The surface covered by this nanobody spanned two helical patches and the loop running between them, on a bacterial methylated-DNA-[protein]-cysteine S-methyltransferase DNA binding domain-containing protein. All structures and outcomes described here came from a structural model, so they are plausible predictions that no experiment has checked.

Target sequence: MSTSFFQRVKHIIKRIPKGKVATYGQIAELAGNHRAARQVAWILHSSSEKQSLPWHRVVNSQGEISLKPNHGYEVQKALLKKESIELDEDGHIDLNQYLWKPSMSKWHTEL

Starting nanobody: DVQLVESGGGLVQAGGSLRLSCAASGFTFSDHIMYWGRQAPGKGREWVSGIDGPGTVAAYASSVKGRFTISRDNAKNTLYLQMNNLKPEDTALYYCAKNKYGLGLKGDPDDDYYWGQGTQVTVSS

The two are predicted to dock like this:
Amino acid sequence: MSTSFFQRVKHIIKRIPKGKVATYGQIAELAGNHRAARQVAWILHSSSEKQSLPWHRVVNSQGEISLKPNHGYEVQKALLKKESIELDEDGHIDLNQYLWKPSMSKWHTEL
Amino acid sequence: DVQLVESGGGLVQAGGSLRLSCAASGFTFSDHIMYWGRQAPGKGREWVSGIDGPGTVAAYASSVKGRFTISRDNAKNTLYLQMNNLKPEDTALYYCAKNKYGLGLKGDPDDDYYWGQGTQVTVSS
């Protein structure tokens, strides 16, 4: 039984470990379409189930929060801080330290 | 239709306290980050505080941190702002708000708030 890209994206996001982050592009690639980072963002942005997902663990390729100030940036920063993930003075998360590194072959088998 | 209805404002002396409420309907309240904002006479809107959907974290503007507390009751679809040690500069129309969608992504042109009519808070010296 095949699963939709939407369902694969949600499954991957649910599995991002506490204390780690993933990028929109990374999730798109794991879900089977490396060119679909904007669609991943759209799924999180528009999904009625998004508050049950650890959406706060998803950042852009520069390790930055993609939410606008006063439109969720501050809340995401607080959620990350609760998991001991701090932004540096330039607003970046150290992806060398915090990027989740799942096996690609494992995810294709499970999806 | 999204509706946000604020209440609990009034006239209070400096050093006093008020508790604002915001009744929400027309959306799944627990799924959305909620905000309080305010607008003083002759000034632009100012963000005051935000809280995540489950109510596990809150963030505050520096001008109110330590004095104001945001909270929510998801069973009652209600957002709260407890305001302590009020100052004359806190005088404003206070409104609750949500993003048009659940998250306010950069580069998305549809990122405006929905907000209520507001409730007036007036702090006398």
């Amino acid at each position: 039984m095949s699963t939709s890209f939407f369902q694969r994206v949600k499954h991957i996001i649910k599995r991002i470990p506490k204390g780690k982050v993933a990028t929109y592009g990374q999730i798109a690639e794991l879900a089977g379409n490396h060119r679909a980072a904007r669609q991943v963002a759209w799924i999180l942005h528009s999904s009625s189930e998004k508050q049950s997902l650890p959406w706060h663990r998803v950042v852009n390729s520069q390790g930055e929060i993609s939410l606008k100030p006063n439109h969720g940036y501050e809340v995401q920063k607080a959620l990350l801080k609760k998991e001991s993930i701090e932004l540096d003075e330039d607003g970046h998360i150290d992806l060398n330290q915090y990027l989740w590194k799942p096996s690609m072959s494992k995810w294709h088998t499970e999806l | 239709d999204v509706q946000l209805v604020e209440s609990g404002g009034g006239l209070v002396q400096a050093g006093g306290s008020l508790r604002l409420s915001c009744a929400a309907s027309g959306f799944t309240f627990s799924d959305h980050i909620m905000y309080w904002g305010r607008q003083a006479p002759g000034k632009g809107r100012e963000w005051v505080s935000g809280i995540d959907g489950p109510g596990t974290v809150a963030a505050y503007a520096s001008s109110v941190k330590g004095r104001f507390t945001i909270s929510r009751d998801n069973a009652k679809n209600t957002l709260y702002l407890q305001m302590n040690n009020l100052k004359p500069e806190d005088t404003a129309l206070y409104y609750c708000a949500k993003n048009k969608y659940g998250l306010g992504l950069k580069g998305d042109p549809d990122d405006d708030y929905y907000w209520g009519q507001g409730t007036q808070v007036t702090v006398s010296s």

At the start, the binder's CDR3 laid L103 against target L44, W55 and L67, and paired its backbone with the target loop at S66, K68 and H71. Binder Y35, N99 and Y113 gathered around target H71, while CDR2 rested on the helix carrying target E74, A78, L79 and K82. Each mutant was made from, and compared with, the best design so far, called the reference.

The first mutant, H32->S in CDR1 with G104->Q in CDR3, outperformed the starting design in silico and became the reference. The glutamine kept glycine's backbone hydrogen bond to target K68, lost the one to H71, and packed against both residues. Position 32 stayed peripheral, while binder K106 gained a bond to the backbone of target I65. Fuller coverage of the loop may have helped, though neither swap was tested alone.

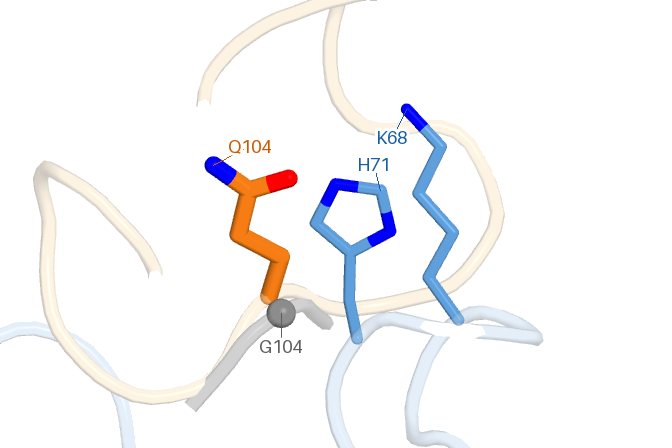
G104->Q beside target K68 and H71, with the old side chain in gray, the new one in orange and target residues in blue. The close-ups each come from a single predicted structure, whose polar contacts are dashed; the text follows the consensus of the predictions, so the two can differ.

Combining Y35->S in CDR1 with G102->N in CDR3 was predicted to be damaging. The tyrosine had packed against target N70 and H71 and hydrogen-bonded to the backbone of H71 and G72, whereas serine only grazed N70. Binder N102 added a backbone bond to target H45 and contact with K50, apparently too little to replace the tyrosine.

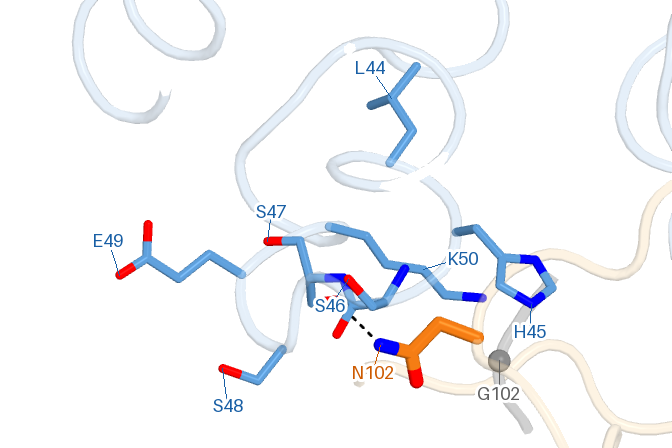
G102->N beside the target stretch from L44 to K50.

G50->P in CDR2 and Y101->R in CDR3 were predicted to be tolerated, without gain, so the reference stayed. Proline settled against target V75, which glycine had hardly reached, and arginine lost tyrosine's faint contact with target H45. Binder Y35 traded its bonds to the backbone of target H71 and G72 for one to N70. Gains and losses perhaps cancelled.

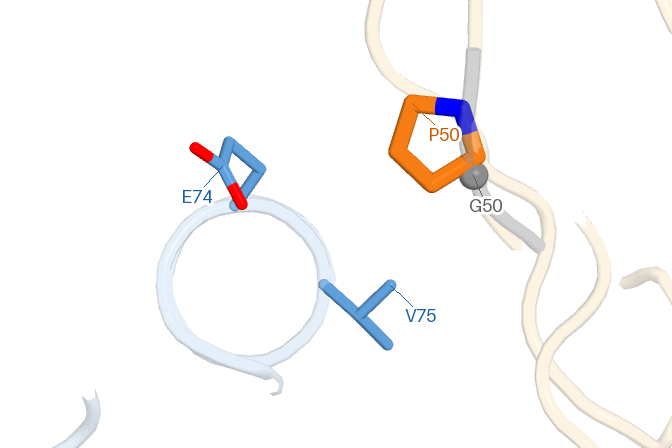
G50->P near target E74 and V75.

With Q104->W and K106->L, both in CDR3, the nanobody was less likely to bind, by the model. Tryptophan still touched target H71, but the backbone bond to K68 disappeared. Position 106 gave up its bonds to target I65 and S66 and moved to W42 and H45. This suggested that CDR3 had slipped out of its pairing with the target loop.

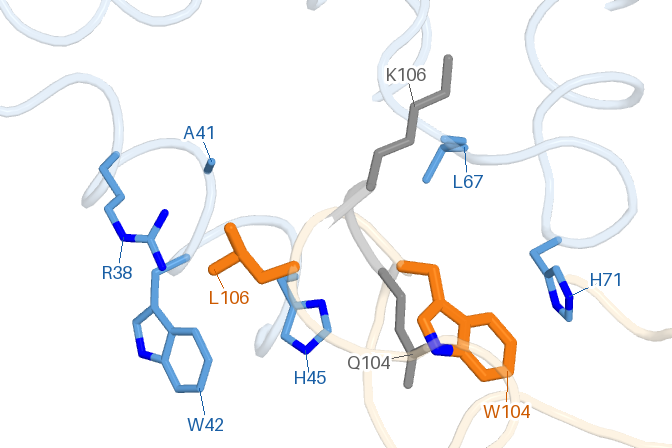
Q104->W and K106->L near target W42, H45 and H71, with the old binder laid onto the new pose.

A mutant carrying G50->A in CDR2 and D108->S in CDR3 underperformed in silico. Alanine, like glycine, scarcely met target V75, while serine packed against target K68 and bonded to it through its own backbone. However, binder Y35 and N99 both lost their bonds to the backbone of target H71, which may have outweighed the new contact.

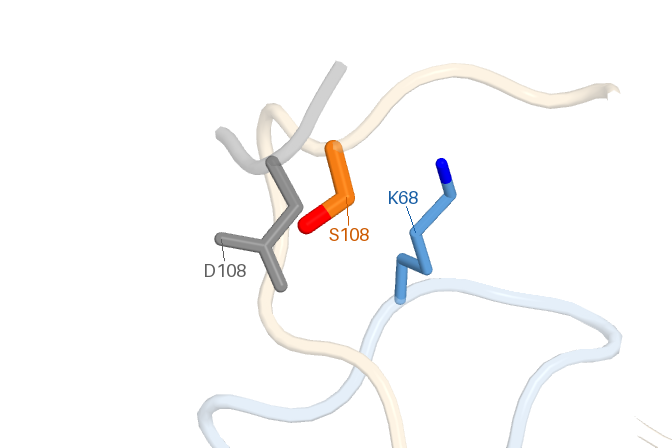
D108->S next to target K68.

The CDR3 swaps G102->L and D108->Q made binding less likely, by the model. Both positions went from marginal contact to backbone hydrogen bonds, with target H45 and K68 respectively, but binder K106 came away from target P69 and Y73. Both replacements of G102 had now appeared in poorer mutants, so its flexibility may have mattered.

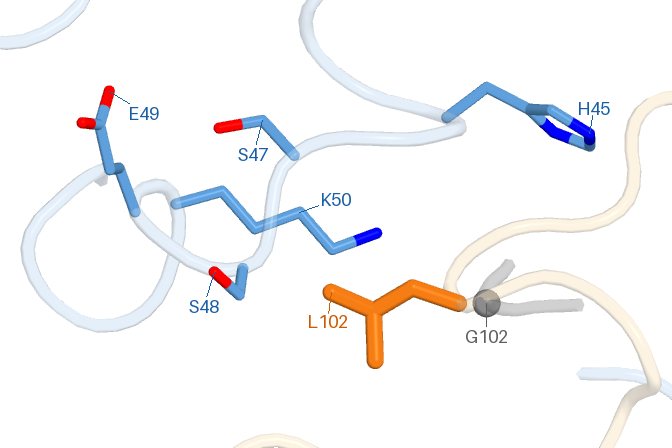
G102->L near target H45, S48, E49 and K50.

T56->K in CDR2, paired with Y101->N in CDR3, was predicted to be damaging. Threonine had brushed target L79 and K82, lysine brushed only K82, and asparagine lost the light touch on target H45. Bringing two lysines together could have been unfavorable, but such small contact changes did not clearly explain the result.

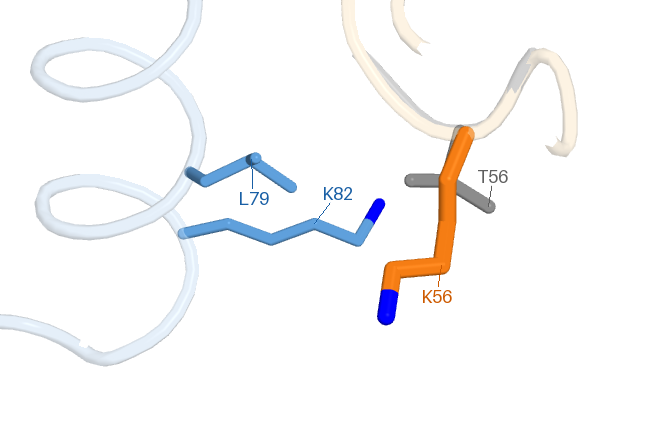
T56->K beside target L79 and K82.

The mutant with D52->Y in CDR2 and Y113->F in CDR3 underperformed badly in silico. The model could not place it reliably on the target, leaving no new contacts to read. In the reference, binder D52 lay against target L79 and binder Y113 bonded to the backbone of target N70. Added bulk at 52, the missing hydroxyl at 113, or both could have been responsible.

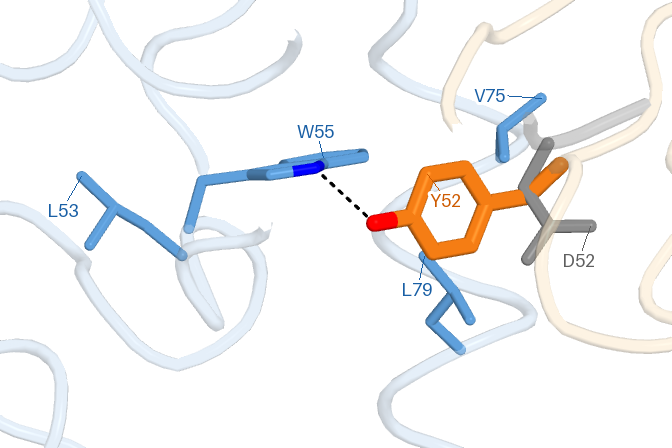
D52->Y with target L53, W55, V75 and L79.

D31->T in CDR1 together with Y101->N was predicted to be advantageous, and both swaps entered the reference. The aspartate had hovered near target E49 and K50, whereas threonine hydrogen-bonded to the backbone of E49. Binder I33 also gained a backbone bond to that glutamate, and binder N101 made one to target H45. Since Y101->N had fared poorly alongside T56->K, its partner evidently mattered. Replacing a negative charge near a glutamate with a hydrogen-bond donor was a plausible benefit.

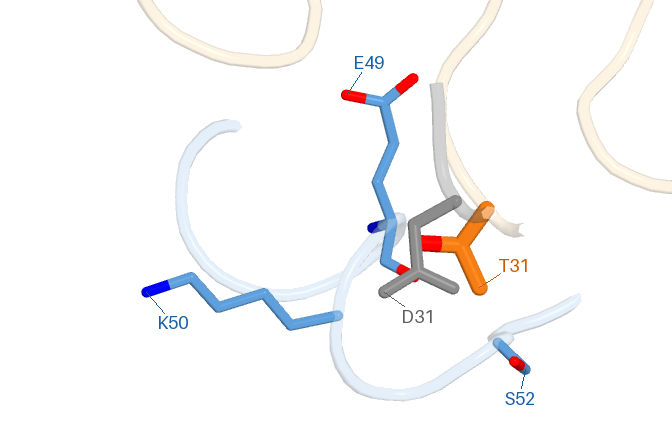
D31->T beside target E49, K50 and S52.

Introducing L103->D and K106->R into CDR3 left the nanobody far less likely to bind, by the model. No dependable bound arrangement emerged. The leucine had nestled among target L44, W55 and L67, close to E49, and the lysine had bonded to target I65 and S66. Burying a carboxylate in a hydrophobic pocket beside a glutamate was the likelier problem, although arginine may have contributed.

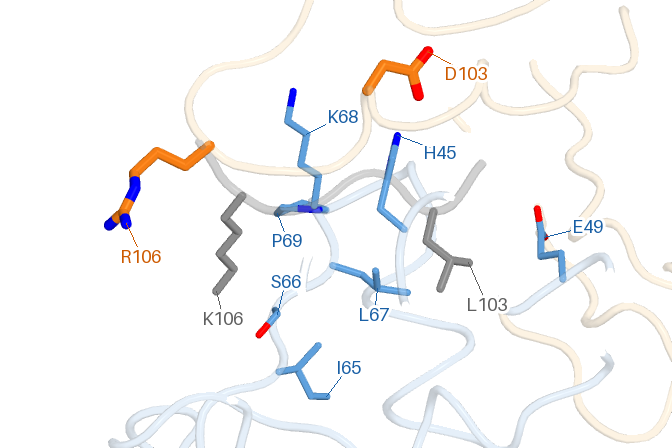
L103->D and K106->R laid onto the earlier design's pose, near target H45, E49 and I65 to P69.

The reversion Q104->G, combined with Y113->K, performed about as well as the reference in silico and was not kept. Glycine lost glutamine's packing but regained the backbone bond to target H71. Lysine reproduced tyrosine's contacts, bonding to the backbone of target N70 and lying against H71, so an aromatic ring seemed dispensable there. Binder K98 also gained a salt bridge to target E49.

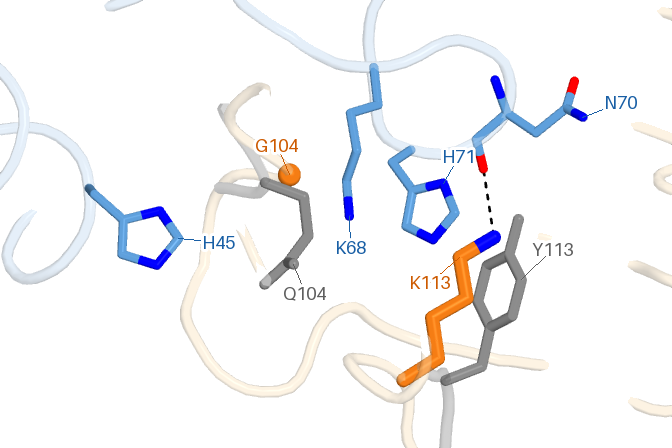
Q104->G and Y113->K with target H45, K68, N70 and H71.

N99->S and L105->F, both in CDR3, were predicted to be damaging. Asparagine had held target H71 through packing and hydrogen bonds, while the shorter serine made no lasting contact. Phenylalanine added target H45 and L67 to leucine's contacts with A41 and S66, but that broader footprint apparently could not offset the looser hold on H71.

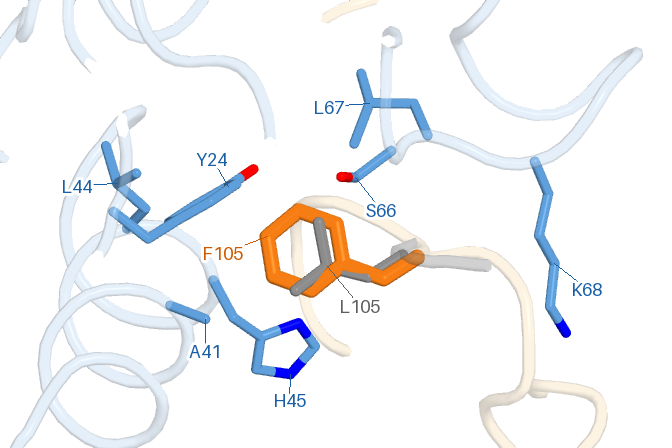
L105->F among target A41, H45, S66 and L67.

Pairing A58->V in CDR2 with Y113->F gave a mutant that strongly underperformed in silico. Position 58 only skimmed target A78 before and after. Phenylalanine stayed against target H71 but, lacking a hydroxyl, lost the bond to the backbone of N70. Considered beside the tolerated lysine, this pointed to a need for a hydrogen-bond donor at 113, though valine's share remained unknown.

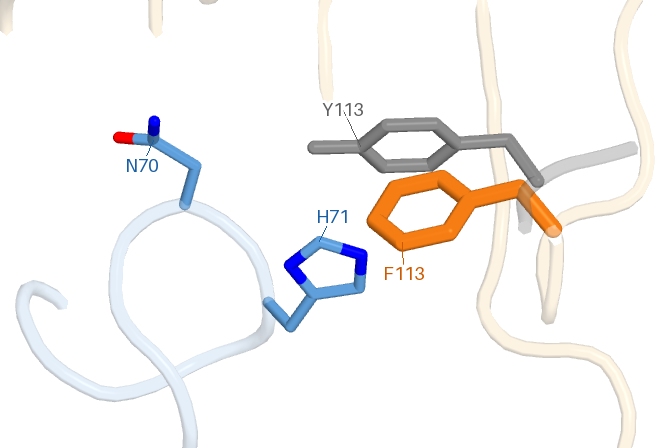
Y113->F beside target N70 and H71.

Y35->T in CDR1 with D52->Y in CDR2 was predicted to be severely damaging. The new tyrosine at 52 kept contact with target L79, reached V75 and hydrogen-bonded to W55. Threonine at 35, however, lost the packing against target H71 and the bonds to the backbone of H71 and G72, much as serine had. Richer contacts at one position did not guarantee a better design.

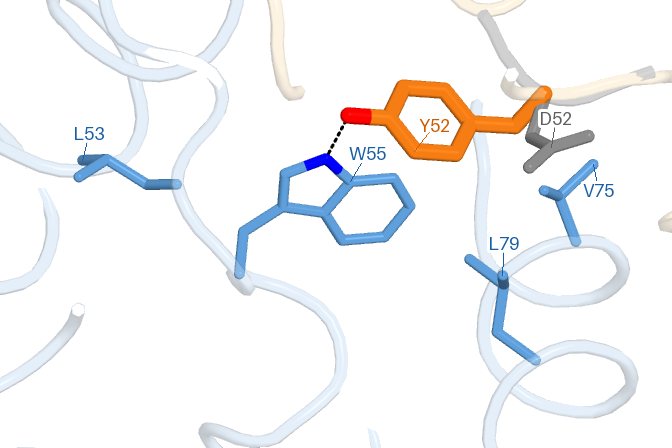
D52->Y among target L53, W55, V75 and L79.

By the model, a mutant bearing L103->D and G107->W in CDR3 was much less likely to bind. It could not be positioned with confidence. Glycine had only grazed target K68, and tryptophan might have crowded the loop. Still, L103->D had now fared very poorly with two different partners, strengthening the suspicion that the pocket by target W55 disfavored an acid.

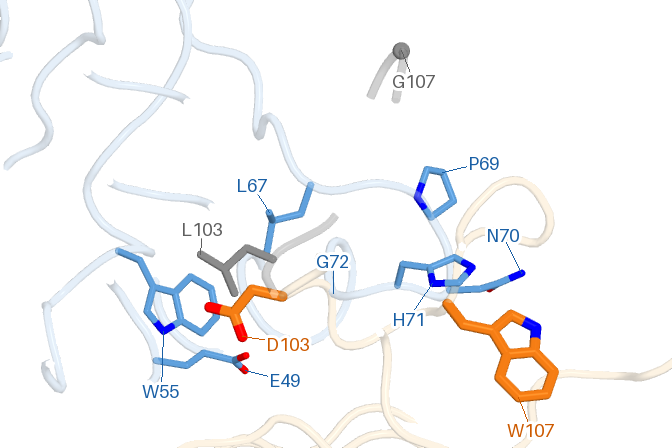
L103->D and G107->W laid onto the earlier design's pose, near target E49, W55, L67 and H71.

D52->F in CDR2 and D108->N in CDR3 underperformed by a wide margin in silico. The complex was too uncertain to show what became of the old contacts with target L79 and K68. Every mutant with an aromatic residue at 52 had fallen far behind, hinting that a large ring fitted poorly, although each carried a second swap.

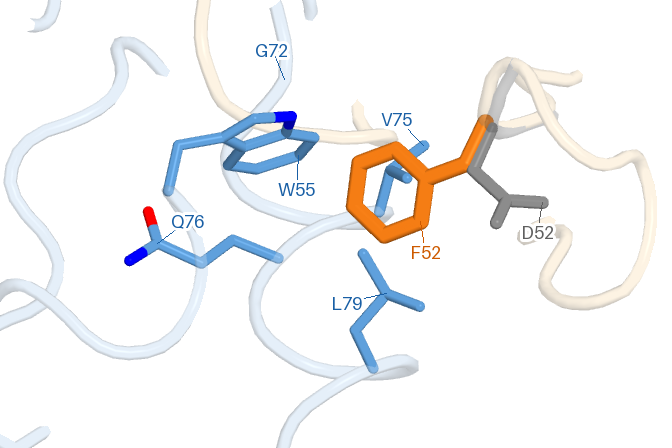
D52->F laid onto the earlier design's pose, near target W55, V75 and L79.

Q104->G with K106->P was predicted to be highly damaging. Glycine lost the backbone bond to target K68 and merely brushed L67, while proline touched target S66 but no longer bonded to it or to I65. Proline has no backbone amide hydrogen to donate and restricts loop shape. Since glycine at 104 had been tolerated in another pairing, proline was the likelier cause.

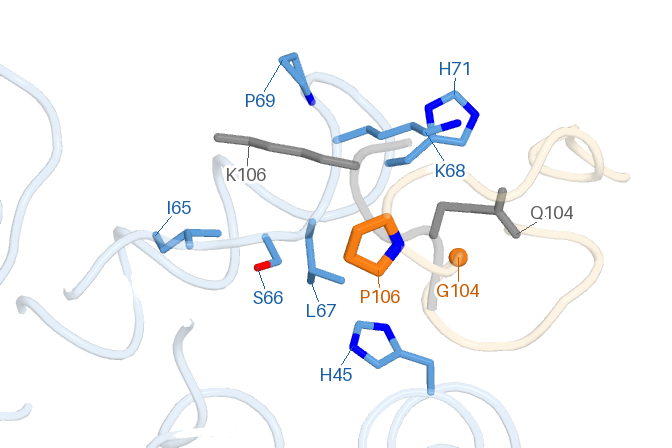
Q104->G and K106->P near target I65, S66, L67, K68 and H71.

T56->Q in CDR2 with D108->G in CDR3 outperformed the reference in silico and replaced it. Glutamine stayed at the fringe near target K82, and glycine actually lost the backbone bond to target K68. The gains lay elsewhere, as binder L103 reached target S48 and binder L105 reached target L44 and H45. A more flexible CDR3 may have seated both leucines better, but the swapped residues' own contacts did not explain the improvement.

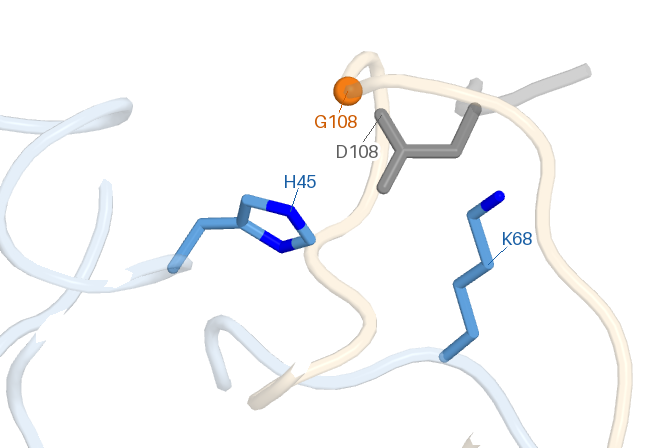
D108->G with target H45 and K68.

That mutant was the best design overall and, by the model, far more likely to bind than the starting nanobody, with a confidently predicted interface. It carried D31->T, H32->S, T56->Q, Y101->N, G104->Q and D108->G.

Final nanobody: DVQLVESGGGLVQAGGSLRLSCAASGFTFSTSIMYWGRQAPGKGREWVSGIDGPGQVAAYASSVKGRFTISRDNAKNTLYLQMNNLKPEDTALYYCAKNKNGLQLKGGPDDDYYWGQGTQVTVSS

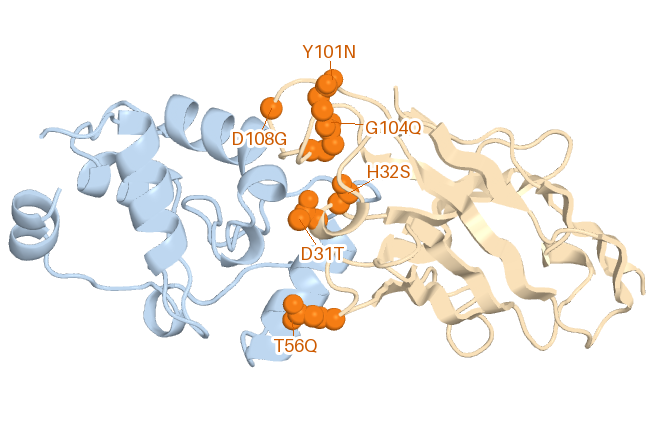
The whole final complex, with the target in pale blue, the binder in pale orange and side chains that differ from the start as orange spheres.

The predictions favored a binder that gripped the target loop with hydrogen bonds and filled the neighboring hydrophobic patch. Around target N70, H71 and G72, that meant tyrosine at binder position 35, asparagine at 99, and a long hydrogen-bond donor such as tyrosine or lysine at 113. Binder Q104 and K106 supplied backbone pairing with target K68 and S66, while leucines at 103 and 105 covered target A41, L44, W55 and L67. At the edges, the best design had a neutral donor at 31, facing target E49, and glycine at 108.

The predictions disfavored an acid at binder position 103, short side chains at 35 or 99, phenylalanine at 113, aromatic rings at 52, and replacement of G102 or K106. Because the swaps always came in pairs, each preference remained an inference, best supported where it recurred with different partners.